Building a Minibinder Against a Legionella Isomerase, Step by Step

The target is 5-carboxymethyl-2-hydroxymuconate Delta-isomerase from Legionella, and the sequence shown may be one domain of it: MPHLILECSDNIDIKAAVMPFFAQAHSLLERLLPTQLSSCKSRFICHNMFYLGSGQVNNAFVHLTLKILAGRSDATKEYVGRELLSLMKKLFQQDNRALNLEFSIEIIETSSPYFKG
The binder is a 93-residue minibinder, and this starting design serves as the first template: GSAGELTPSGLSPELQRLYLELWQAKRRYQKANLGAMTLNRLSREALRAAGAPPEDEEEVRAIFDRIRARMLKAFQKVEAGYQARIRAAEEAQ

A model of the two together, with the target as the first chain:
């Protein structure tokens, strides 16, 4: 059931790496949660209006929200979060070193009830 | 705008214009900077694919670093001008 919502400010060079990121993130989740690869659903939102910190023009962000079913241990969630954050930095940081780019991830357990068709 | 009165947002027409213009200037810079970063990457990838020596990639990187530094400095001057005008307009309220 994992849902991945990747968001960024639109002042970063990121689009060529988004599909590779999703593919690698789904493989990581399959192994580490674990989960079925076919259950992972990802989308990307690039924001054209944003304000970061004091509005400094080279501030930028990439944020991942990962939604999962309840029931995984805190240790599993912590490990998954660190691994996904590392993957984000690996794929998105090199071509954007001119920016003050910050990465973050939040893991959210779905509230009950959750429905799927 | 209204003729000397505040708009529904509570800001004078001058303040609304200044905030919008500053945001538009930030957007123009951000789009230009993104374009420069993307061209830097694509140019270096093309040189690598053509078998060019690493020195050619470093030259491209240096050129784009200089261009982006000049664009940032020019934007910072524009930004400072808007910030001063906004501060003055706020004090006149």
């Amino acid at each position: 059931m994992p849902h991945l919502i990747l968001e960024c400010s639109d002042n970063i060079d990121i689009k060529a790496a988004v599909m590779p990121f999703f593919a690698q993130a789904h493989s990581l989740l399959e192994r580490l949660l674990p989960t079925q690869l076919s259950s992972c659903k990802s989308r990307f939102i690039c924001h054209n209006m944003f304000y970061l910190g004091s509005g400094q023009v080279n501030n930028a962000f990439v944020h991942l929200t990962l939604k999962i079913l309840a029931g995984r241990s805190d240790a599993t969630k912590e490990y998954v979060g660190r691994e996904l954050l590392s993957l984000m930095k690996k794929l998105f940081q090199q071509d954007n070193r001119a920016l003050n780019l910050e990465f973050s991830i939040e893991i959210i357990e779905t509230s009950s009830p959750y429905f799927k068709g | 705008g209204s003729a000397g009165e505040l708009t529904p947002s509570g800001l004078s027409p001058e303040l609304q214009r200044l905030y919008l213009e500053l945001w538009q200037a930030k957007r123009r810079y951000q789009k230009a900077n993104l374009g420069a970063m993307t061209l830097n990457r694509l140019s270096r990838e093309a040189l690598r694919a053509a078998g060019a020596p690493p020195e050619d990639e470093e030259e491209v990187r240096a050129i784009f670093d200089r261009i982006r530094a000049r664009m940032l400095k020019a934007f910072q001057k524009v930004e400072a001008g808007y910030q001063a005008r906004i501060r003055a307009a706020e004090e006149a309220q």

The binder sits against three stretches of the target, nearly all of them loops. The first runs from Asp10 to Asp13, with Ala16 on a helix just beyond it. The second includes Asn48, Met49, Gly55, Val57 and Asn58. The third runs from Gln94 to Leu99. The surface mixes acidic residues (Asp10, Asp13, Asp95), small or greasy ones (Val57, Ala98, Leu99) and one basic residue, Arg97.

The binder's first helix does most of the work. Its Arg27 forms a salt bridge with target Asp10, and its Arg41 forms salt bridges with target Asp13 and Asp95. Binder Lys26 hydrogen-bonds to the backbone of target Gly55 and lies against Val57, while Tyr29 and Gln30 also engage the Val57 region. Trp23 covers target Met49, Leu34 covers Ile12 and Asp13, and Met37 touches Leu99. The second helix adds Arg68 against Ala98 and Phe75 against Val57.

The structures and binding effects described here are all computed estimates, and only experiments could confirm them. Each step mutates the template, which is replaced only when a variant is predicted to bind better.

The first step introduces p.Arg27Pro/p.Arg41Tyr on helix 1, and the pair is predicted to weaken binding greatly. The template stays as it was. The model no longer places the binder reliably, so no new contacts can be read. Both mutations remove a positive charge that faced target aspartates, which probably contributes, but the pair cannot show how much each one matters.

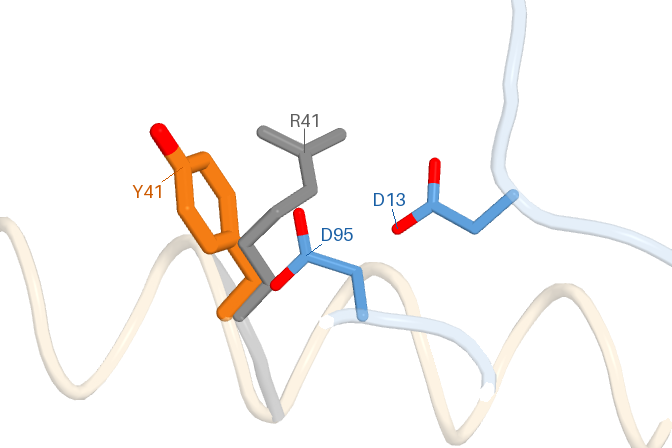
Binder p.Arg41Tyr laid onto the earlier design's pose, with the old side chain gray, the new one orange and target Asp13 and Asp95 blue. In every panel, a dashed line is a polar contact in that particular model; the discussion ignores those that don't recur across predictions.

Step two makes p.Arg68Phe on helix 2, which is predicted to strengthen binding, so the variant becomes the template. Arginine and phenylalanine both lie against target Ala98. Ala98 offers no charge for an arginine to pair with, so a greasy aromatic ring is probably the better match. The gain comes even though Arg41 loses its salt bridge with target Asp95 in the new model, keeping the one with Asp13.

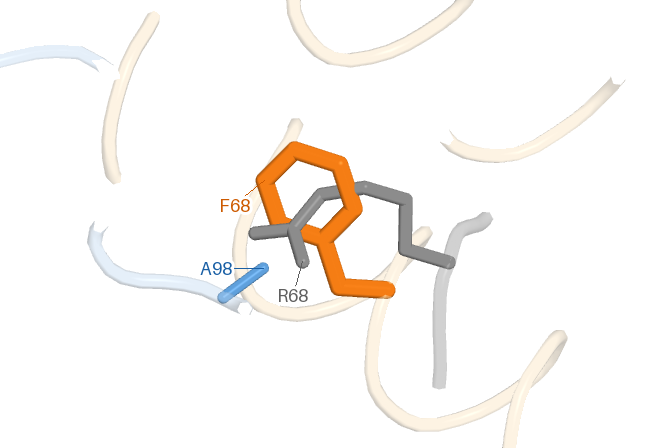
Binder p.Arg68Phe beside target Ala98.

The third step tests p.Arg41Tyr alone, and it is predicted to be highly damaging. The template is kept. Arg41 had paired with target Asp13 and rested on Asp95; with tyrosine there, the model loses a dependable binding pose. The likely reason is charge, since tyrosine is large enough to reach neighbors but cannot form a salt bridge with an aspartate.

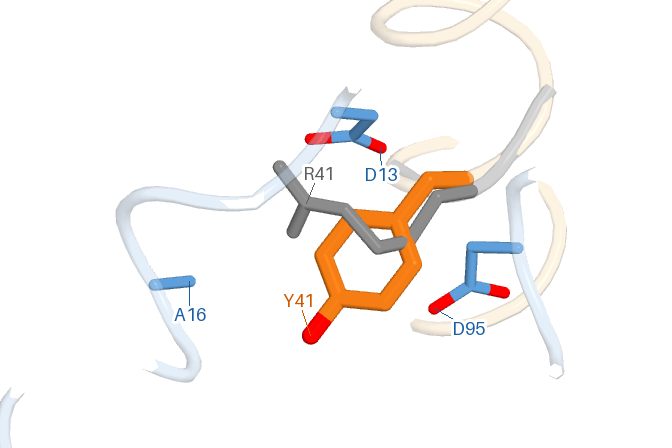
Binder p.Arg41Tyr laid onto the earlier design's pose, near target Asp13, Ala16 and Asp95.

Step four combines p.Asn33Glu on helix 1 with p.Phe75Leu on helix 2. Binding is predicted to weaken greatly, and the template does not change. Asn33 had made only light contact with target Asn58, Ala98 and Leu99, whereas Phe75 had lain firmly against Val57. The variant has no trustworthy pose. An added negative charge or a lost aromatic ring could each be to blame, and the pair does not separate them.

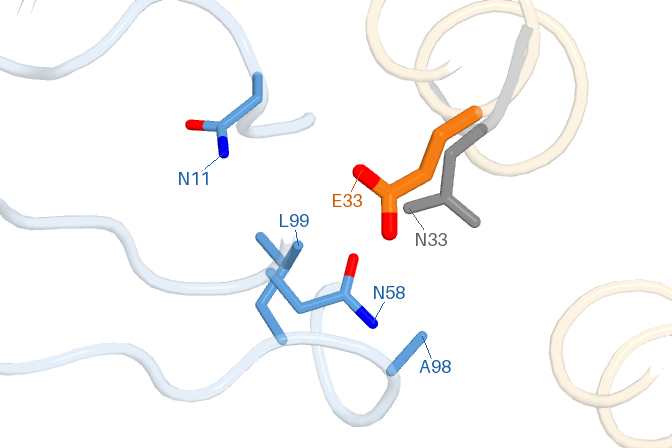
Binder p.Asn33Glu laid onto the earlier design's pose, near target Asn11, Asn58, Ala98 and Leu99.

In step five, p.Asn33Gln is predicted to be tolerated, with binding about unchanged, so the template stays. Glutamine keeps the uncharged amide of asparagine on a longer chain, and in the model it gains a hydrogen bond with target Asn58. That extra bond brings no predicted benefit.

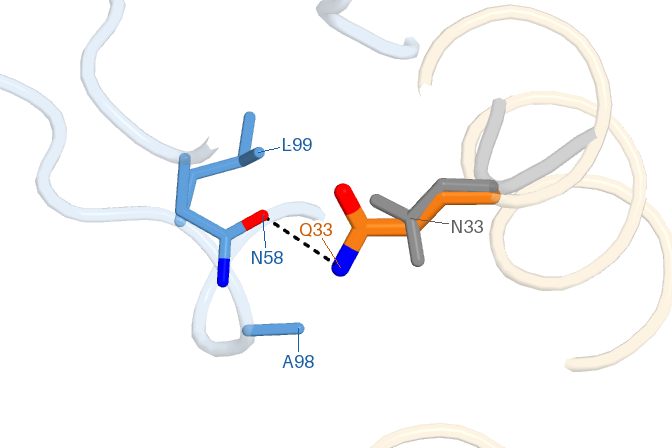
Binder p.Asn33Gln near target Asn58, Ala98 and Leu99.

Step six brings in p.Arg61Lys/p.Glu79Lys, both on helix 2, and the result is predicted to be severely damaging. The template is retained. Arg61 sits near target Arg97, a pairing of like charges that lysine would not relieve, and Glu79 had no steady contact with the target. The binding pose becomes unreliable, but the earlier contacts do not explain so large a loss, nor which mutation causes it.

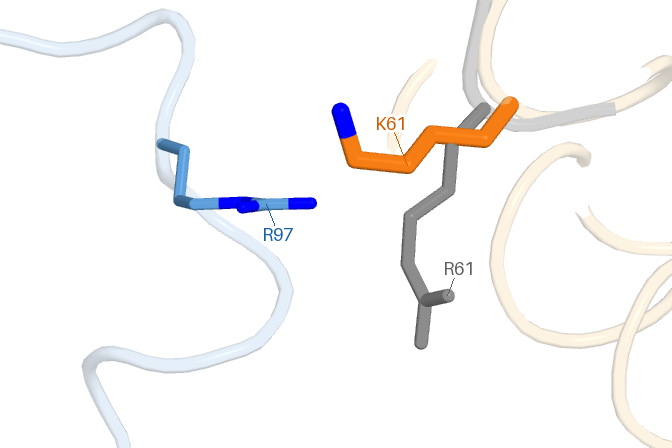
Binder p.Arg61Lys laid onto the earlier design's pose, near target Arg97.

The seventh step makes p.Leu72Ile on helix 2. Predicted binding is essentially level with the template, which is therefore kept. Both side chains graze target Val57 and Asn58, as might be expected of two greasy residues of equal size. Elsewhere, Arg41 no longer rests against target Asp13, at no visible cost.

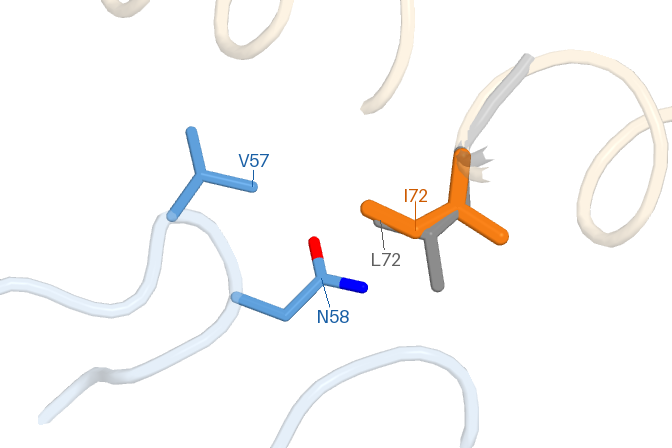
Binder p.Leu72Ile near target Val57 and Asn58.

With p.Leu72Phe/p.Phe75Tyr, step eight is predicted to weaken binding, and the template carries on unchanged. On paper the contacts look healthy: Phe72 now lies firmly against target Val57, and Tyr75 keeps the contact that Phe75 had there. Arg41 again loses its packing on Asp13, but the same loss was harmless with p.Leu72Ile. The contacts therefore leave the drop unexplained, and the two mutations cannot be judged separately.

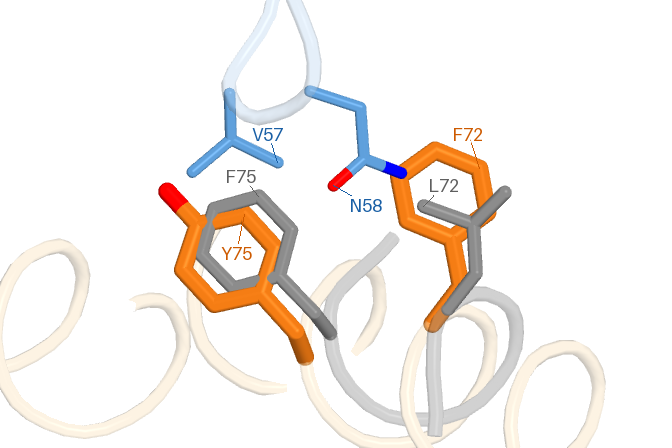
Binder p.Leu72Phe and p.Phe75Tyr near target Val57 and Asn58.

Step nine returns to helix 1 with p.Arg41Thr, which is predicted to be highly damaging, so the template remains. Threonine is short and uncharged, and the model again fails to settle on a binding pose. Like tyrosine before it, threonine cannot replace the salt bridge with target Asp13, which fits the idea that position 41 needs its positive charge.

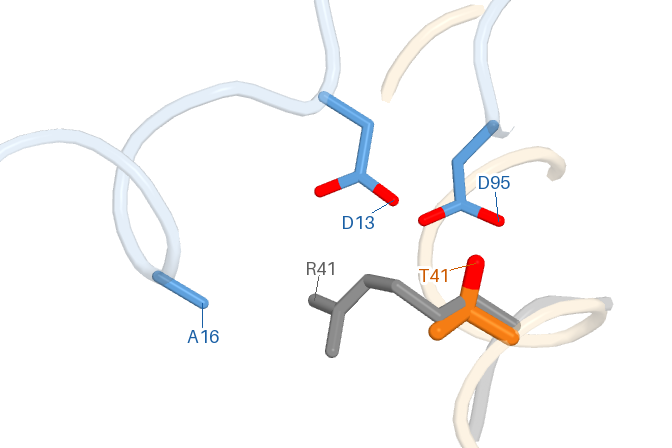
Binder p.Arg41Thr laid onto the earlier design's pose, near target Asp13, Ala16 and Asp95.

The tenth step pairs p.Lys26Asn on helix 1 with p.Arg61Ala on helix 2. It is predicted to weaken binding and is not carried forward. Asn26 loses the hydrogen bond to the backbone of target Gly55 and only grazes Val57, perhaps because its side chain is shorter. Ala61 removes the like charge near target Arg97, and binder Asp65 gains a salt bridge with that arginine. These changes do not rescue the pair, though its two parts remain unseparated here.

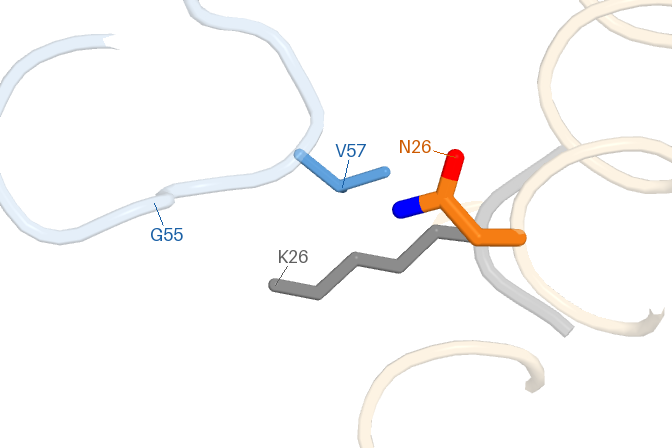
Binder p.Lys26Asn, from the pair with p.Arg61Ala, near target Gly55 and Val57.

Step eleven replaces a greasy side chain with a smaller, more polar one, p.Leu72Thr, and is predicted to weaken binding. The template holds. Thr72 still brushes target Asn58 but loses touch with Val57, a plausible cost of the smaller side chain. New contacts from binder Arg61 and Asp65 to target Arg97 do not make up for it.

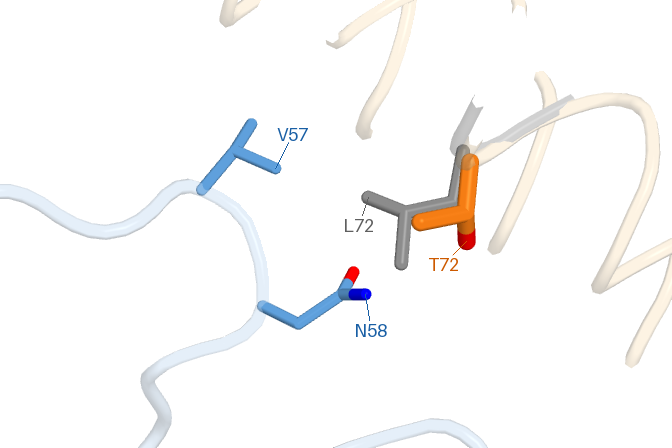
Binder p.Leu72Thr near target Val57 and Asn58.

Step twelve isolates p.Lys26Asn, and this mutation alone is predicted to weaken binding. It is set aside. As in the pair, the hydrogen bond to target Gly55 disappears and the contact with Val57 thins. Binder Arg27 and Gln30 pick up hydrogen bonds with target Asn48 and Asn11, but Gln30 lets go of Val57 and Arg41 of Asp95. Asparagine at position 26 is thus unfavorable without any help from position 61.

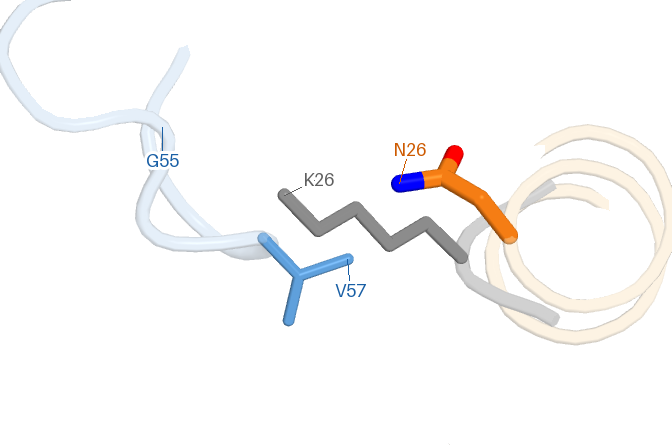
Binder p.Lys26Asn on its own, near target Gly55 and Val57.

At the same position, step thirteen tries p.Lys26Met, which is also predicted to weaken binding, leaving the template in place. Methionine keeps the packing on target Val57 but cannot make the hydrogen bond to the backbone of Gly55. Greasy contact alone therefore seems insufficient, and the polar end of lysine probably matters.

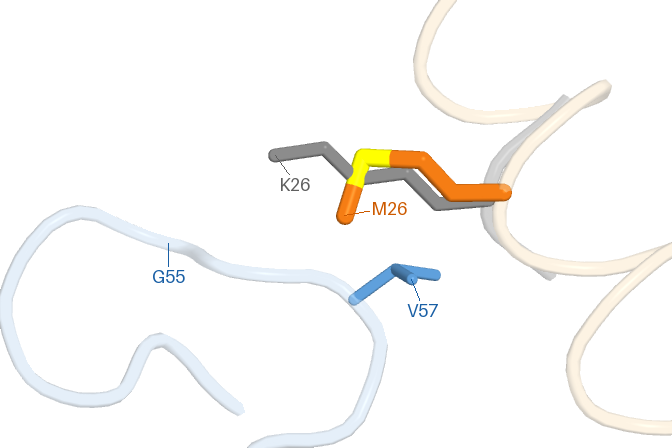
Binder p.Lys26Met near target Gly55 and Val57.

Step fourteen joins p.Lys26Thr to p.Leu34Gln, both on helix 1, and binding is predicted to weaken greatly. The template is unchanged. Thr26 loses the Gly55 hydrogen bond. Gln34 gains hydrogen bonds to the backbone of target Asp10 and Ile12 and touches Asn11, but gives up Leu34's packing on Asp13. The loss at position 26 fits the earlier results, yet the contacts do not account for its size, and the share due to Gln34 is unknown.

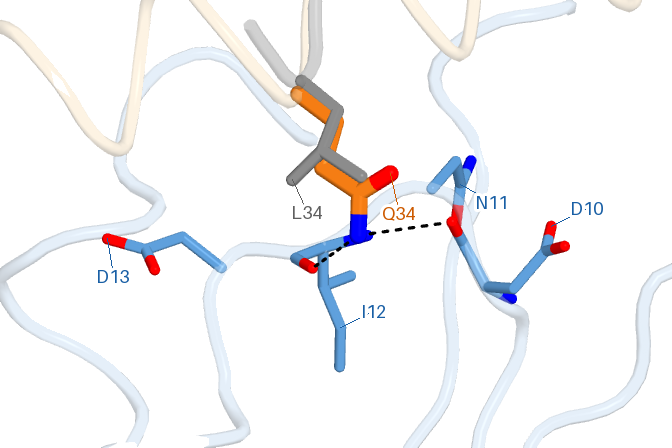
Binder p.Leu34Gln near target Asp10, Asn11, Ile12 and Asp13.

The fifteenth step makes p.Ala46Arg near the end of helix 1 and p.Gly81Pro on helix 2. Together they are predicted to be advantageous, and the variant becomes the template. None of the four side chains, old or new, has a steady contact with the target, so the interface does not explain the gain. An effect on the binder itself is possible but not shown, and credit cannot be divided.

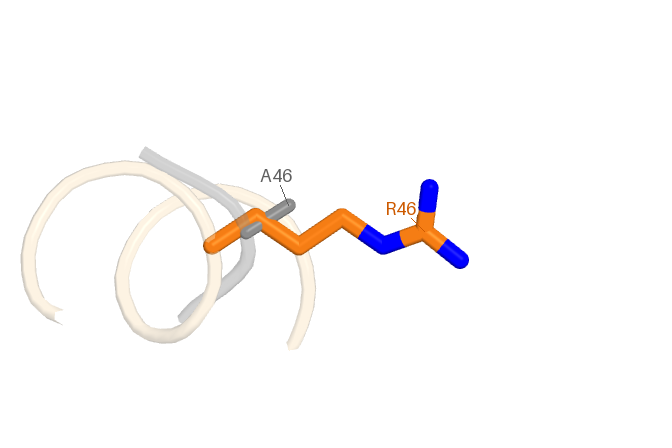
Binder p.Ala46Arg, with no target residue close enough to be drawn.

Step sixteen places another positive charge on helix 1 with p.Thr38Arg. It is predicted to be neutral, and the template stays. Thr38 had only skimmed target Asp13, while Arg38 packs on it and forms a salt bridge. Perhaps this adds little because Arg41 already pairs with the same aspartate.

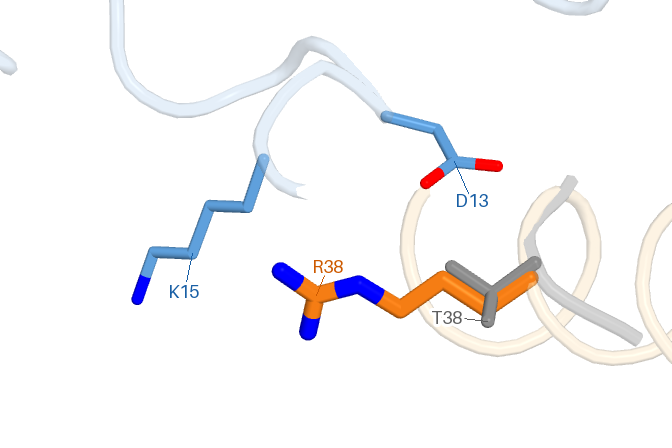
Binder p.Thr38Arg near target Asp13 and Lys15.

Step seventeen makes p.Phe68Arg/p.Pro81Gly, restoring the starting residues at two positions, and is predicted to be severely damaging. The template is not replaced. Arg68 now only skims target Ala98, where Phe68 had packed. That agrees with the preference for an aromatic seen in step two, but position 81 changed as well, so its part in the loss stays open.

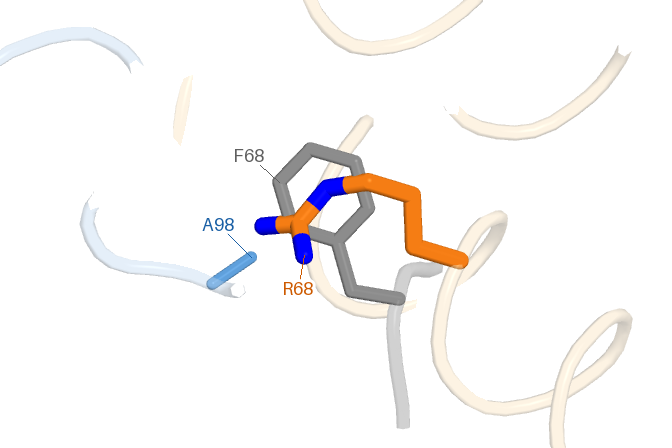
Binder p.Phe68Arg near target Ala98.

Step eighteen repeats p.Asn33Gln on the newer template, and once more it is predicted to be tolerated without gain, so nothing is carried forward. Here glutamine keeps the same light touches on target Asn58, Ala98 and Leu99, without the hydrogen bond seen earlier. The result is the same with or without that bond.

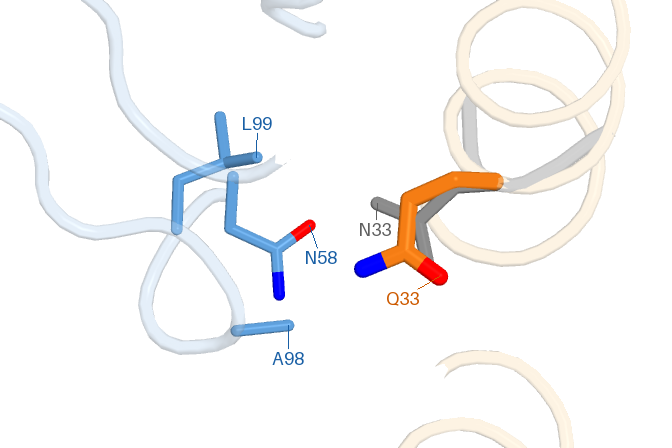
Binder p.Asn33Gln on the newer template, near target Asn58, Ala98 and Leu99.

Step nineteen combines p.Arg27Asp on helix 1 with p.Arg61Met on helix 2. The pair is predicted to weaken binding, and the template stands. Asp27 loses the salt bridge with target Asp10, as expected when a positive charge becomes a negative one facing an acidic residue. Met61 meanwhile packs on target Arg97. The lost salt bridge is the likelier cause, though the pair leaves this unproven.

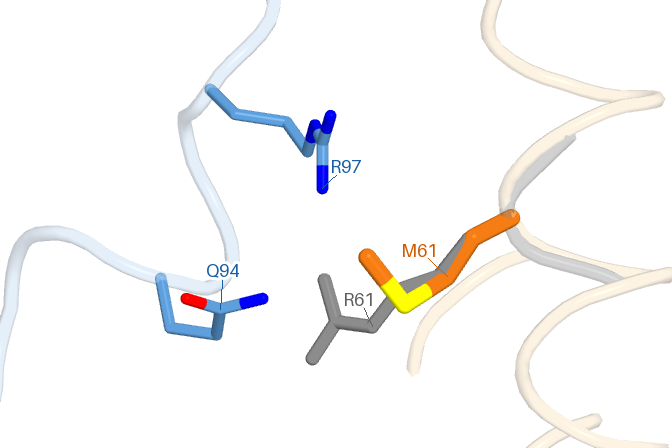
Binder p.Arg61Met near target Gln94 and Arg97.

The overall best is the template that emerged from step fifteen. It differs from the start by p.Ala46Arg/p.Arg68Phe/p.Gly81Pro and is predicted to bind far more strongly. Its model also shows binder Arg44 paired with target Asp95, Asp65 paired with Arg97, and Met37 spread over Asn96, Ala98 and Leu99.

The final design is: GSAGELTPSGLSPELQRLYLELWQAKRRYQKANLGAMTLNRLSRERLRAAGAPPEDEEEVRAIFDRIFARMLKAFQKVEAPYQARIRAAEEAQ

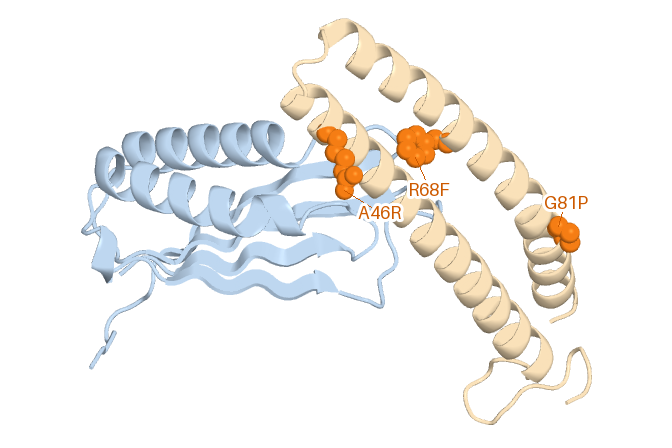
The whole final complex, with the target pale blue, the binder pale orange and the side chains that differ from the start shown as orange spheres.

What does this target want from a binder? The predictions favor positive charge opposite its acidic loops. Position 41 gives the clearest case: arginine serves it, while tyrosine and threonine are each highly damaging alone. Arginine at position 27, facing Asp10, looks useful too, but it was only ever changed alongside another residue. Extra charge is not automatically better, as p.Thr38Arg shows.

Position 26 favors lysine, which both reaches the backbone of Gly55 and covers Val57. Asparagine and methionine each fall short alone, and threonine did so in a pair. Near Ala98, position 68 favors phenylalanine over arginine. Position 72 accepts leucine or isoleucine but not threonine, and phenylalanine there is doubtful because it was tested only with a second mutation. Phenylalanine at 75 and leucine at 34 are sensible to keep, although neither was tested alone. Position 33 accepts asparagine or glutamine, while glutamate remains suspect.

The main things to avoid are removing the charge at 41 and trading away lysine's hydrogen bond at 26. Counting contacts is also a poor guide: several variants gained some without any predicted benefit, and the pair at positions 46 and 81 helped without touching the target.